# Nanobody substitutions against a Neisseria animalis adhesin E-like domain

Target, a surface-adhesin protein E-like domain-containing protein from Neisseria animalis: MLSGKPAAPRGDWIQATDGTYVKKSSVYLLKNGRRTAQLMKVYGHSKMYDNNGATYRYAVFETEFDCLSWNRQRKLDATALSAPEYTAENIVGKLPFSKEWDSYREGSIGDYQWRAVCRL

Starting binder, a nanobody (VHH): QVQLQESGGGLVQAGGSLRLSCAASGSTDNIDIMGWYRQAPGKEREFVAGISSKGYTGYADSVKGRFTISRDNAKNTVYLQMNSLKPEDTAVYYCAVDKLVRYPSGTYVPGDSDYWGQGTQVTVSS

This is the structural model for those sequences.
């Protein structure tokens, strides 16, 4: 049976909210109330990768969270994927990202991501 | 915040041509990728063609060599020239755009929002 819906990631991924996941095994404790984790975005449609016309439907972000300053996080890396497994076959390319800290409102996607990472 | 209006759809015989247009209005700053998707009855919406603000293009394999995407950045308008149309090209065609967001450092990254038109019907008769 074939489905047109994008596959959810398997294994130790925890759903933070719709289309957004945190890899539980990737959570790494830093000092000063900081944590890093891998986050995945599952898009509702294919997106064009800017510089070669290939498409992707998933993105993985290496993200740092400030667990002492509620809802603060920043991206450290961003990778576009054609399928949810992080393998060389599935890597489409790097995505632009900013290392600046962002704060997120209660109930936002960023808030759910923070809760999923900082309350482990 | 971004409104997209498609035009140019219609009924055409197999082998014929159509040209789709999509004009973006509203908050059009930082539009990067403009593109076309299509959805046939009972199928998932699929990527057809896209063009970045830098002019890079991408096409689905099923349309390469037959469809050409172009854009007019001054008018925030994207075009899809569809040649050698086949009955399997029958679908509702949707315009879509992605915007970039600018961080205080000056870095631009893809935003979280996608913008869609309401679609235009293309029907290719055999």
């Amino acid at each position: 049976m074939l489905s047109g819906k994008p596959a959810a990631p398997r294994g130790d991924w925890i759903q933070a909210t719709d289309g957004t996941y945190v890899k539980k095994s990737s959570v790494y404790l830093l000092k000063n109330g900081r944590r890093t984790a891998q986050l995945m975005k599952v898009y509702g449609h294919s997106k064009m990768y800017d510089n070669n016309g290939a498409t992707y439907r998933y993105a993985v972000f290496e993200t740092e969270f400030d667990c002492l300053s509620w809802n603060r996080q920043r991206k450290l890396d961003a990778t576009a994927l054609s399928a949810p497994e992080y393998t060389a076959e599935n890597i489409v390319g790097k995505l632009p990202f900013s290392k600046e800290w962002d704060s997120y409102r209660e109930g936002s996607i960023g808030d759910y991501q923070w809760r999923a990472v900082c309350r482990l | 915040q971004v409104q997209l209006q498609e035009s140019g759809g219609g009924l055409v015989q197999a082998g014929g041509s159509l040209r789709l247009s999509c004009a973006a209005s509203g908050s059009t700053d930082n539009i990067d990728i403009m593109g076309w998707y299509r959805q046939a009855p009972g199928k998932e919406r699929e990527f057809v063609a896209g063009i970045s603000s830098k002019g890079y293009t991408g096409y689905a394999d099923s349309v390469k060599g037959r469809f050409t995407i172009s854009r007019d950045n001054a008018k925030n308008t994207v075009y899809l020239q569809m040649n050698s149309l086949k009955p399997e090209d029958t679908a509702v065609y949707y315009c879509a755009v992605d915007k970039l967001v600018r961080y205080p450092s000056g870095t631009y990254v893809p935003g979280d929002s996608d913008y869609w038109g309401q679609g235009t019907q293309v029907t290719v008769s055999s």

Numbering is sequential along each chain, with no antibody scheme. All structures and outcomes here come from computation, not measurement.

The site spans the target's strands and loops from H45 to R57 and a loop from P96 to D102. Binder CDR3 meets that loop and target K47, while I33 and framework F47 rest on target M48. Each variant is built on the baseline, the best design so far. Substitutions always refer to the binder.

## The CDRs around target M48, N51 and P96

Y56S+P110I replaces a CDR2 tyrosine lying against target N51 and a CDR3 proline against target P96. Predicted affinity stands far below the baseline's. No reliable pose emerges, so neither substitution can be singled out.

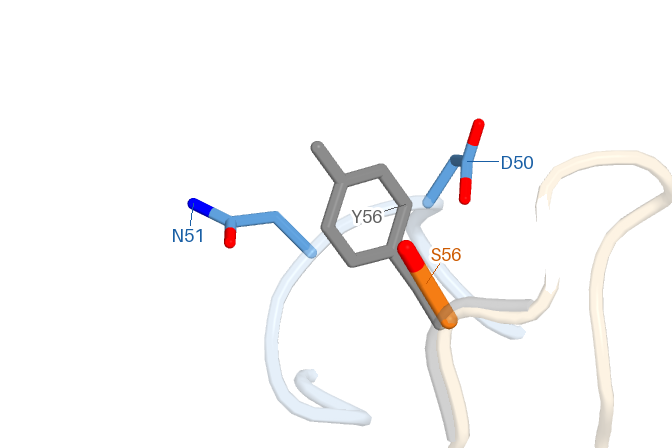
Y56S near target D50 and N51, with the old side chain gray, the new one orange and target residues blue. The close-ups each come from a single predicted structure, whose polar contacts are dashed; the discussion ignores those that don't recur across predictions.

S52A+Y56F removes two CDR2 hydroxyls, from a serine grazing target M48 and D50 and from the tyrosine on target N51. Predicted binding is much weaker. The model cannot place this binder confidently, leaving the cause open.

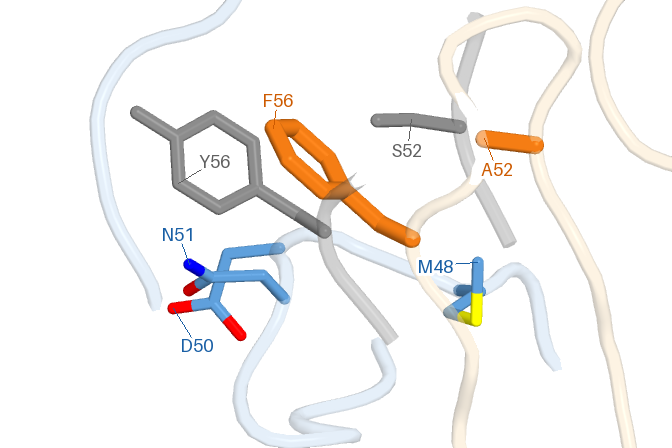
S52A+Y56F near target M48, D50 and N51.

D32R reverses the charge of a CDR1 residue with no steady target contact. Swapped in, it boosts predicted binding and becomes the baseline. R32 packs and forms a salt bridge with target D50 and hydrogen-bonds to the target M48 backbone. Binder S52 and K54 also gain hydrogen bonds, to the target D50 backbone and N51 respectively. Reaching the acid with a long cation probably outweighs the like charge of nearby target K47.

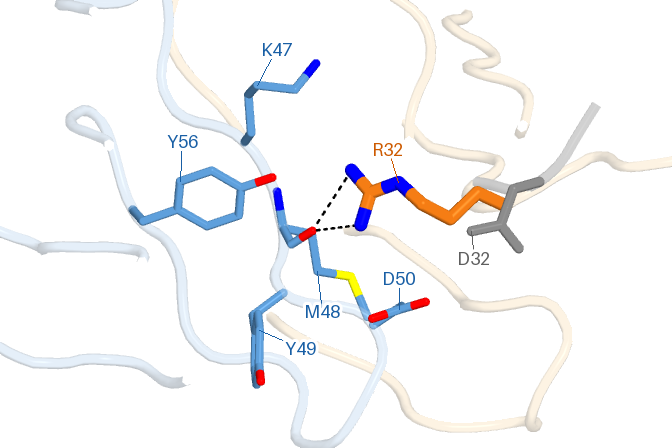
D32R among target K47, M48, Y49, D50 and Y56.

G50W+V109S changes a CDR2 glycine just brushing target M48 and a CDR3 valine resting on target P96 and F97. The pair pushes predicted binding sharply downward. With no dependable pose, crowding by tryptophan and loss of the valine's hydrophobic contact both remain plausible.

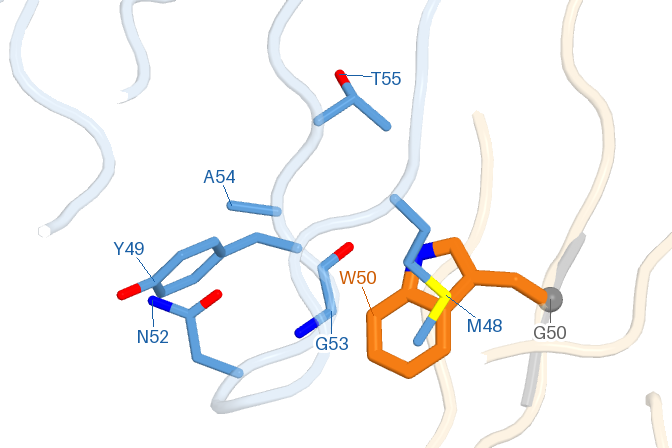
G50W, laid onto the earlier design's pose, near target M48, N52, G53 and T55.

## CDR3 at target H45 and K47, and the flanks of CDR2

Y108L+D114S alters two CDR3 residues: Y108 skims target P96, and D114 has a hydrogen bond to target H45 and a salt bridge to target K47. Outcome: predicted tighter than the baseline, and both are kept. L108 stays marginal, S114 hydrogen-bonds to both H45 and K47, and binder S105 loses its packing on target E100. A neutral hydroxyl may suffice because binder D98 already pairs with the lysine, though neither substitution is tested alone.

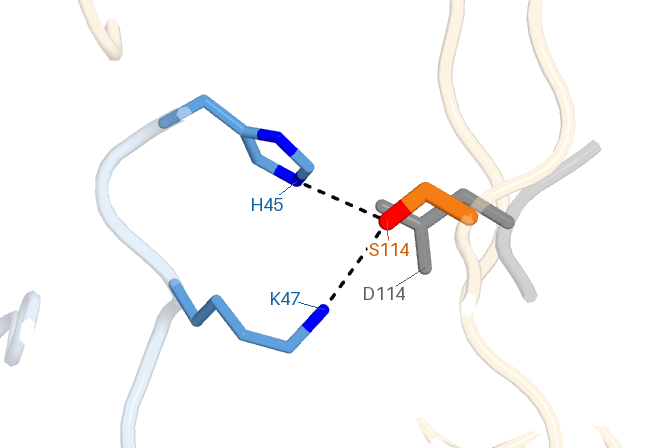
D114S beside target H45 and K47.

G50Y+Y56H changes the glycine near target M48 and the tyrosine on target N51. Modelled affinity falls far below the baseline's, and no trustworthy pose results. Both variants with an aromatic at binder position 50 fare this way, suggesting limited room, although each carries a second substitution.

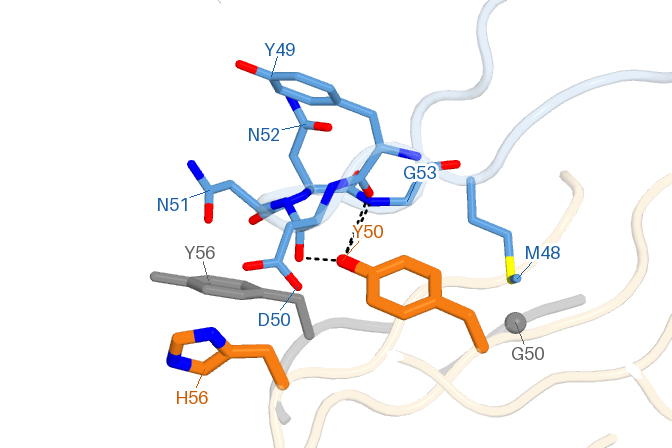
G50Y+Y56H near target M48, D50, N51 and G53.

Y56A+Y59Q replaces the tyrosine on target N51 and another CDR2 tyrosine that grazes target G53. Predicted binding is stronger, and the pair joins the baseline. A56 packs against target N51 and N52, while Q59 has no steady contact. Binder K54 gains packing on target D50 as I33 loses it. A methyl may let the loops sit closer, but Y59Q could contribute too. The ring at 56 is evidently dispensable here, so the earlier losses may owe more to the accompanying substitutions.

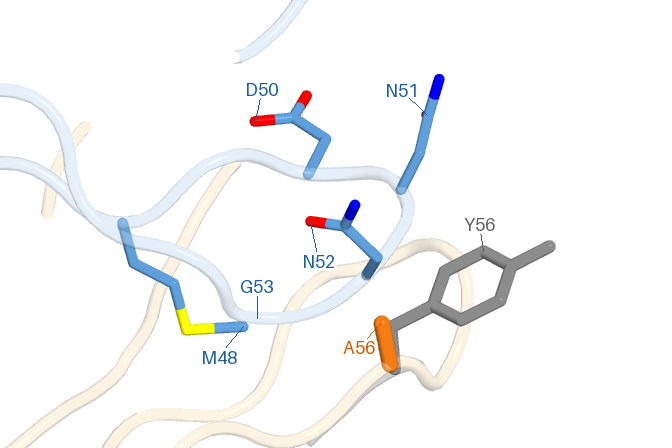
Y56A near target D50, N51, N52 and G53.

## CDR1 at target M48, and CDR3 from target K47 to E100

I33F+L108K changes the CDR1 isoleucine on target M48 and the leucine skimming target P96. Swapped in, the pair leaves predicted binding about the same and is not kept. F33 still packs on the methionine and K108 remains peripheral, though binder S105 loses its backbone hydrogen bond to target E100. Either hydrophobic side chain seems adequate at 33.

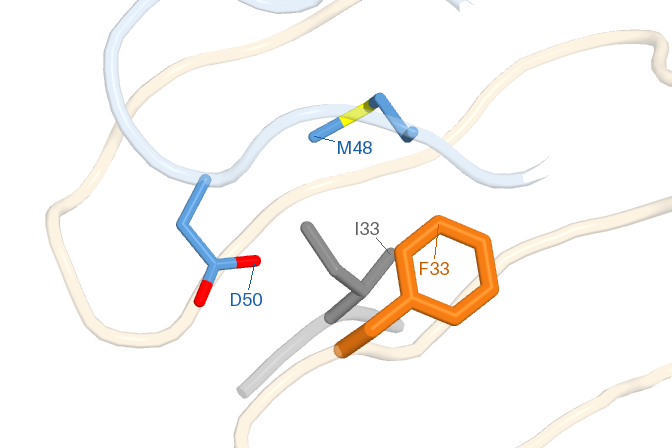
I33F beside target M48 and D50.

D98S+P110E removes the aspartate paired with target K47 and the proline against target P96. This pushes predicted binding downward. S98 has no steady contact, while E110 takes over the salt bridge and hydrogen-bonds to target Y56. Binder S114 loses both hydrogen bonds. Despite gains elsewhere, including a salt bridge from binder K54 to target D50, relocating the acid seems a poor trade for the original network and proline packing.

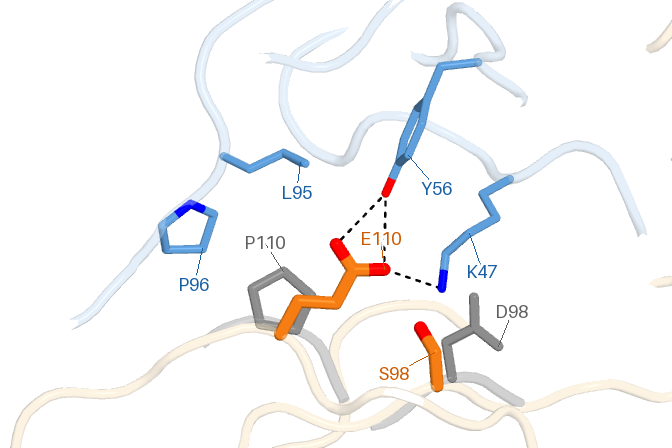
D98S+P110E near target K47, Y56, L95 and P96.

S105E replaces a CDR3 serine that hydrogen-bonds to target E100 through both backbone and side chain. Outcome: predicted on par with the baseline, which stays. E105 hydrogen-bonds to target S98 and packs on E100, bringing like charges together, while binder Y103 loses its contacts with target E100 and D102. The contacts do not explain why this costs so little.

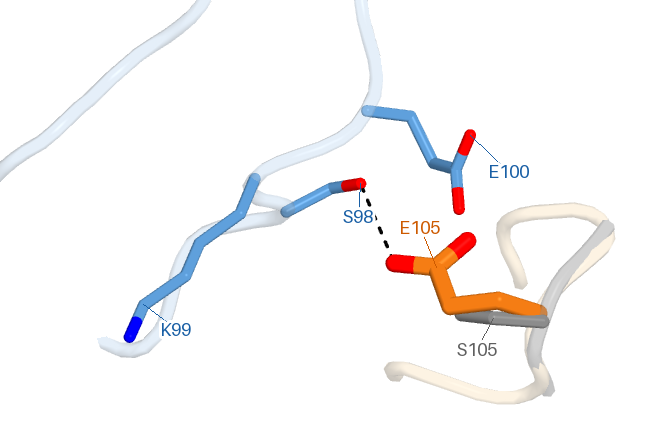
S105E beside target S98, K99 and E100.

## CDR2 along target D50 to G53, and the CDR3 tip

K54R+G58N changes two CDR2 residues: the lysine packs on target D50 and hydrogen-bonds to target N51, and the glycine lightly touches target M48 and G53. Predicted affinity stands far below the baseline's. R54 keeps the hydrogen bond but loses the packing. N58 presses on target G53 and hydrogen-bonds to its backbone. Lost packing or crowding at 58 could be responsible.

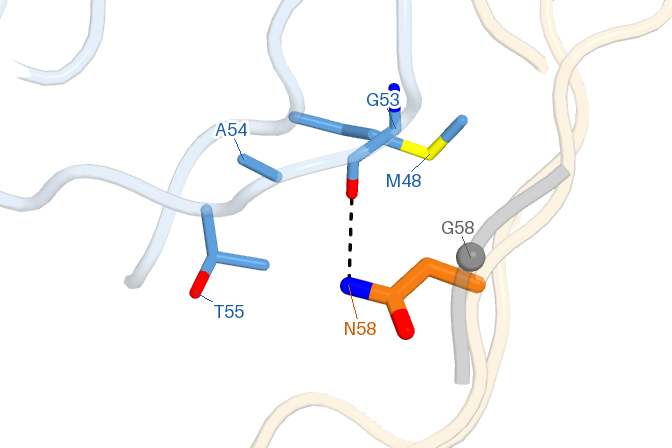
G58N near target M48, G53, A54 and T55.

P104H replaces a CDR3 proline at the fringe of target E100. Predicted binding is about the same, and the proline stays. H104 is equally marginal, suggesting that this position contributes little directly.

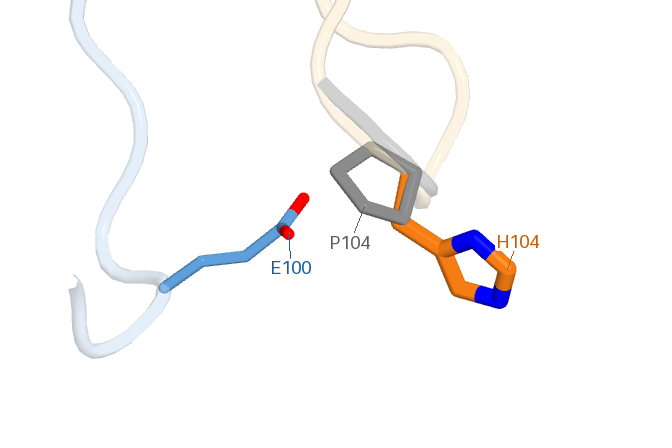
P104H near target E100.

S52R replaces the serine that packs on target D50 and hydrogen-bonds to its backbone. Swapped in, it severely impairs predicted binding. R52 forms a salt bridge with D50, and binder F47 gains contact with target G53. However, binder R32 and K54 lose their packing on D50, and K54 loses its hydrogen bond to target N51. A bulky third cation probably displaces neighbors that already fit.

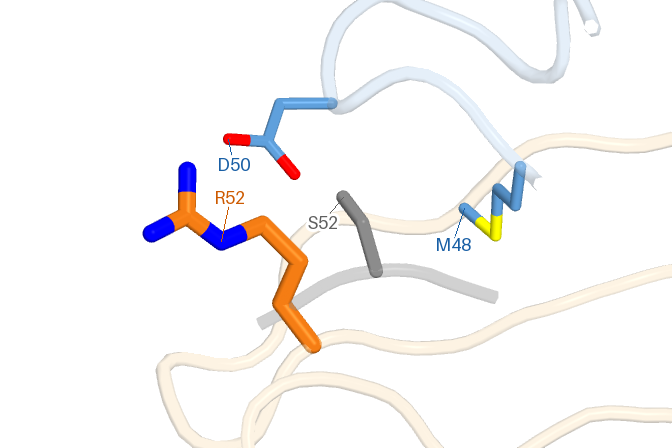
S52R beside target M48 and D50.

G58N+P104Y changes the glycine near target M48 and G53 and the proline near target E100. The pair pushes predicted binding downward. N58 again packs on G53 and bonds to its backbone, Y104 stays peripheral, and binder R32 gains a hydrogen bond to target Y56. Since histidine at 104 is tolerated, G58N is the likelier cause, perhaps through crowding or backbone strain.

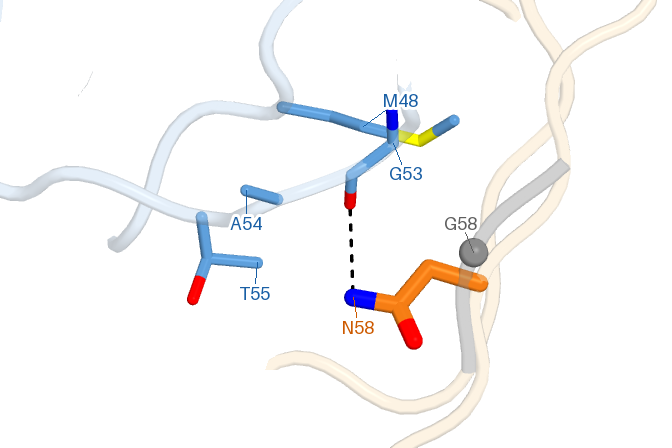
G58N with target M48, G53, A54 and T55.

T57R+G58D puts charges on two CDR2 positions that graze target M48 and G53, with T57 also brushing target N52. Outcome: predicted much looser than the baseline. No credible pose is available to interpret, but the loss fits a preference for glycine at 58.

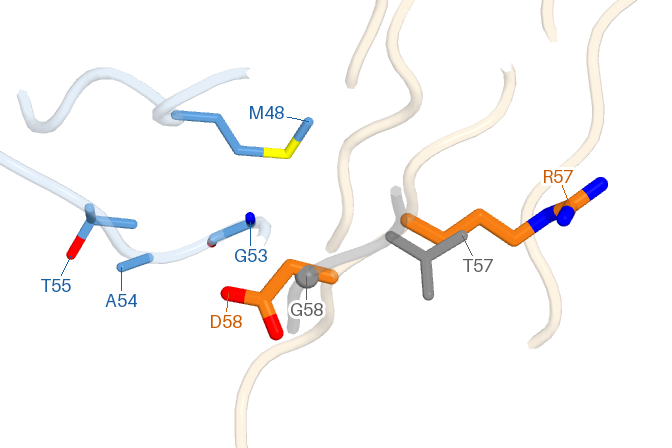
T57R+G58D near target M48, G53, A54 and T55.

T107V+D112S changes a CDR3 threonine packed on target S98 and an aspartate salt-bridged to target K41. Predicted affinity stands level with the baseline's, and neither is kept. V107 only skims target F97 and S98, and S112 has no steady contact. Both original interactions appear expendable, possibly because solvent competes for them.

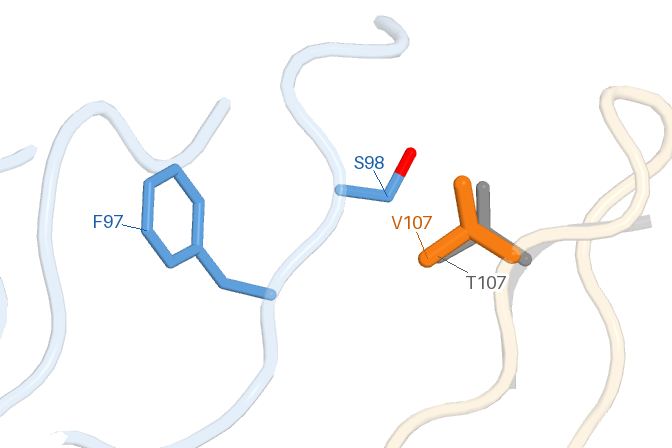
T107V beside target F97 and S98.

## The whole interface

The best design carries D32R+Y56A+Y59Q+Y108L+D114S. It has a confident modelled interface and is predicted to bind far better than the start.

Final binder: QVQLQESGGGLVQAGGSLRLSCAASGSTDNIRIMGWYRQAPGKEREFVAGISSKGATGQADSVKGRFTISRDNAKNTVYLQMNSLKPEDTAVYYCAVDKLVRYPSGTLVPGDSSYWGQGTQVTVSS

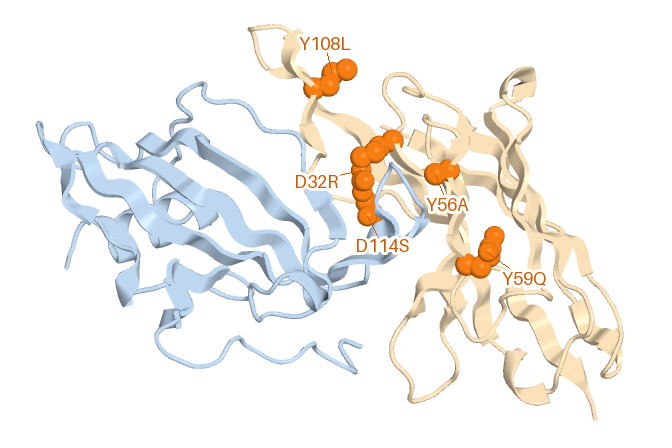
The final complex, with the target pale blue, the binder pale orange and side chains that differ from the start as orange spheres.

## What this target wants

The predictions favor a close fit around target D50 and N51: a long cation at binder 32, a small serine at 52 and lysine at 54. D32R is the only gain traced to a single substitution. Alanine at 56 is favored together with glutamine at 59.

Around target H45 and K47, they favor an acid at binder 98 and a neutral hydroxyl at 114, the latter introduced alongside leucine at 108. Hydrophobic contacts come from binder 33 and F47 on target M48, and V109 and P110 on target P96. Framework Y37 and W116 on target H45, and the salt bridge from binder E44 to target R57, persist but are untested. Binder 104, 105, 107 and 112 tolerate the neutral-scoring substitutions described for them.

The predictions argue against arginine at 52 and, on evidence from paired substitutions, against replacing the glycines at 50 and 58 or disturbing V109 and P110. An added salt bridge or hydrogen bond is not expected to help if it disrupts the contacts around it.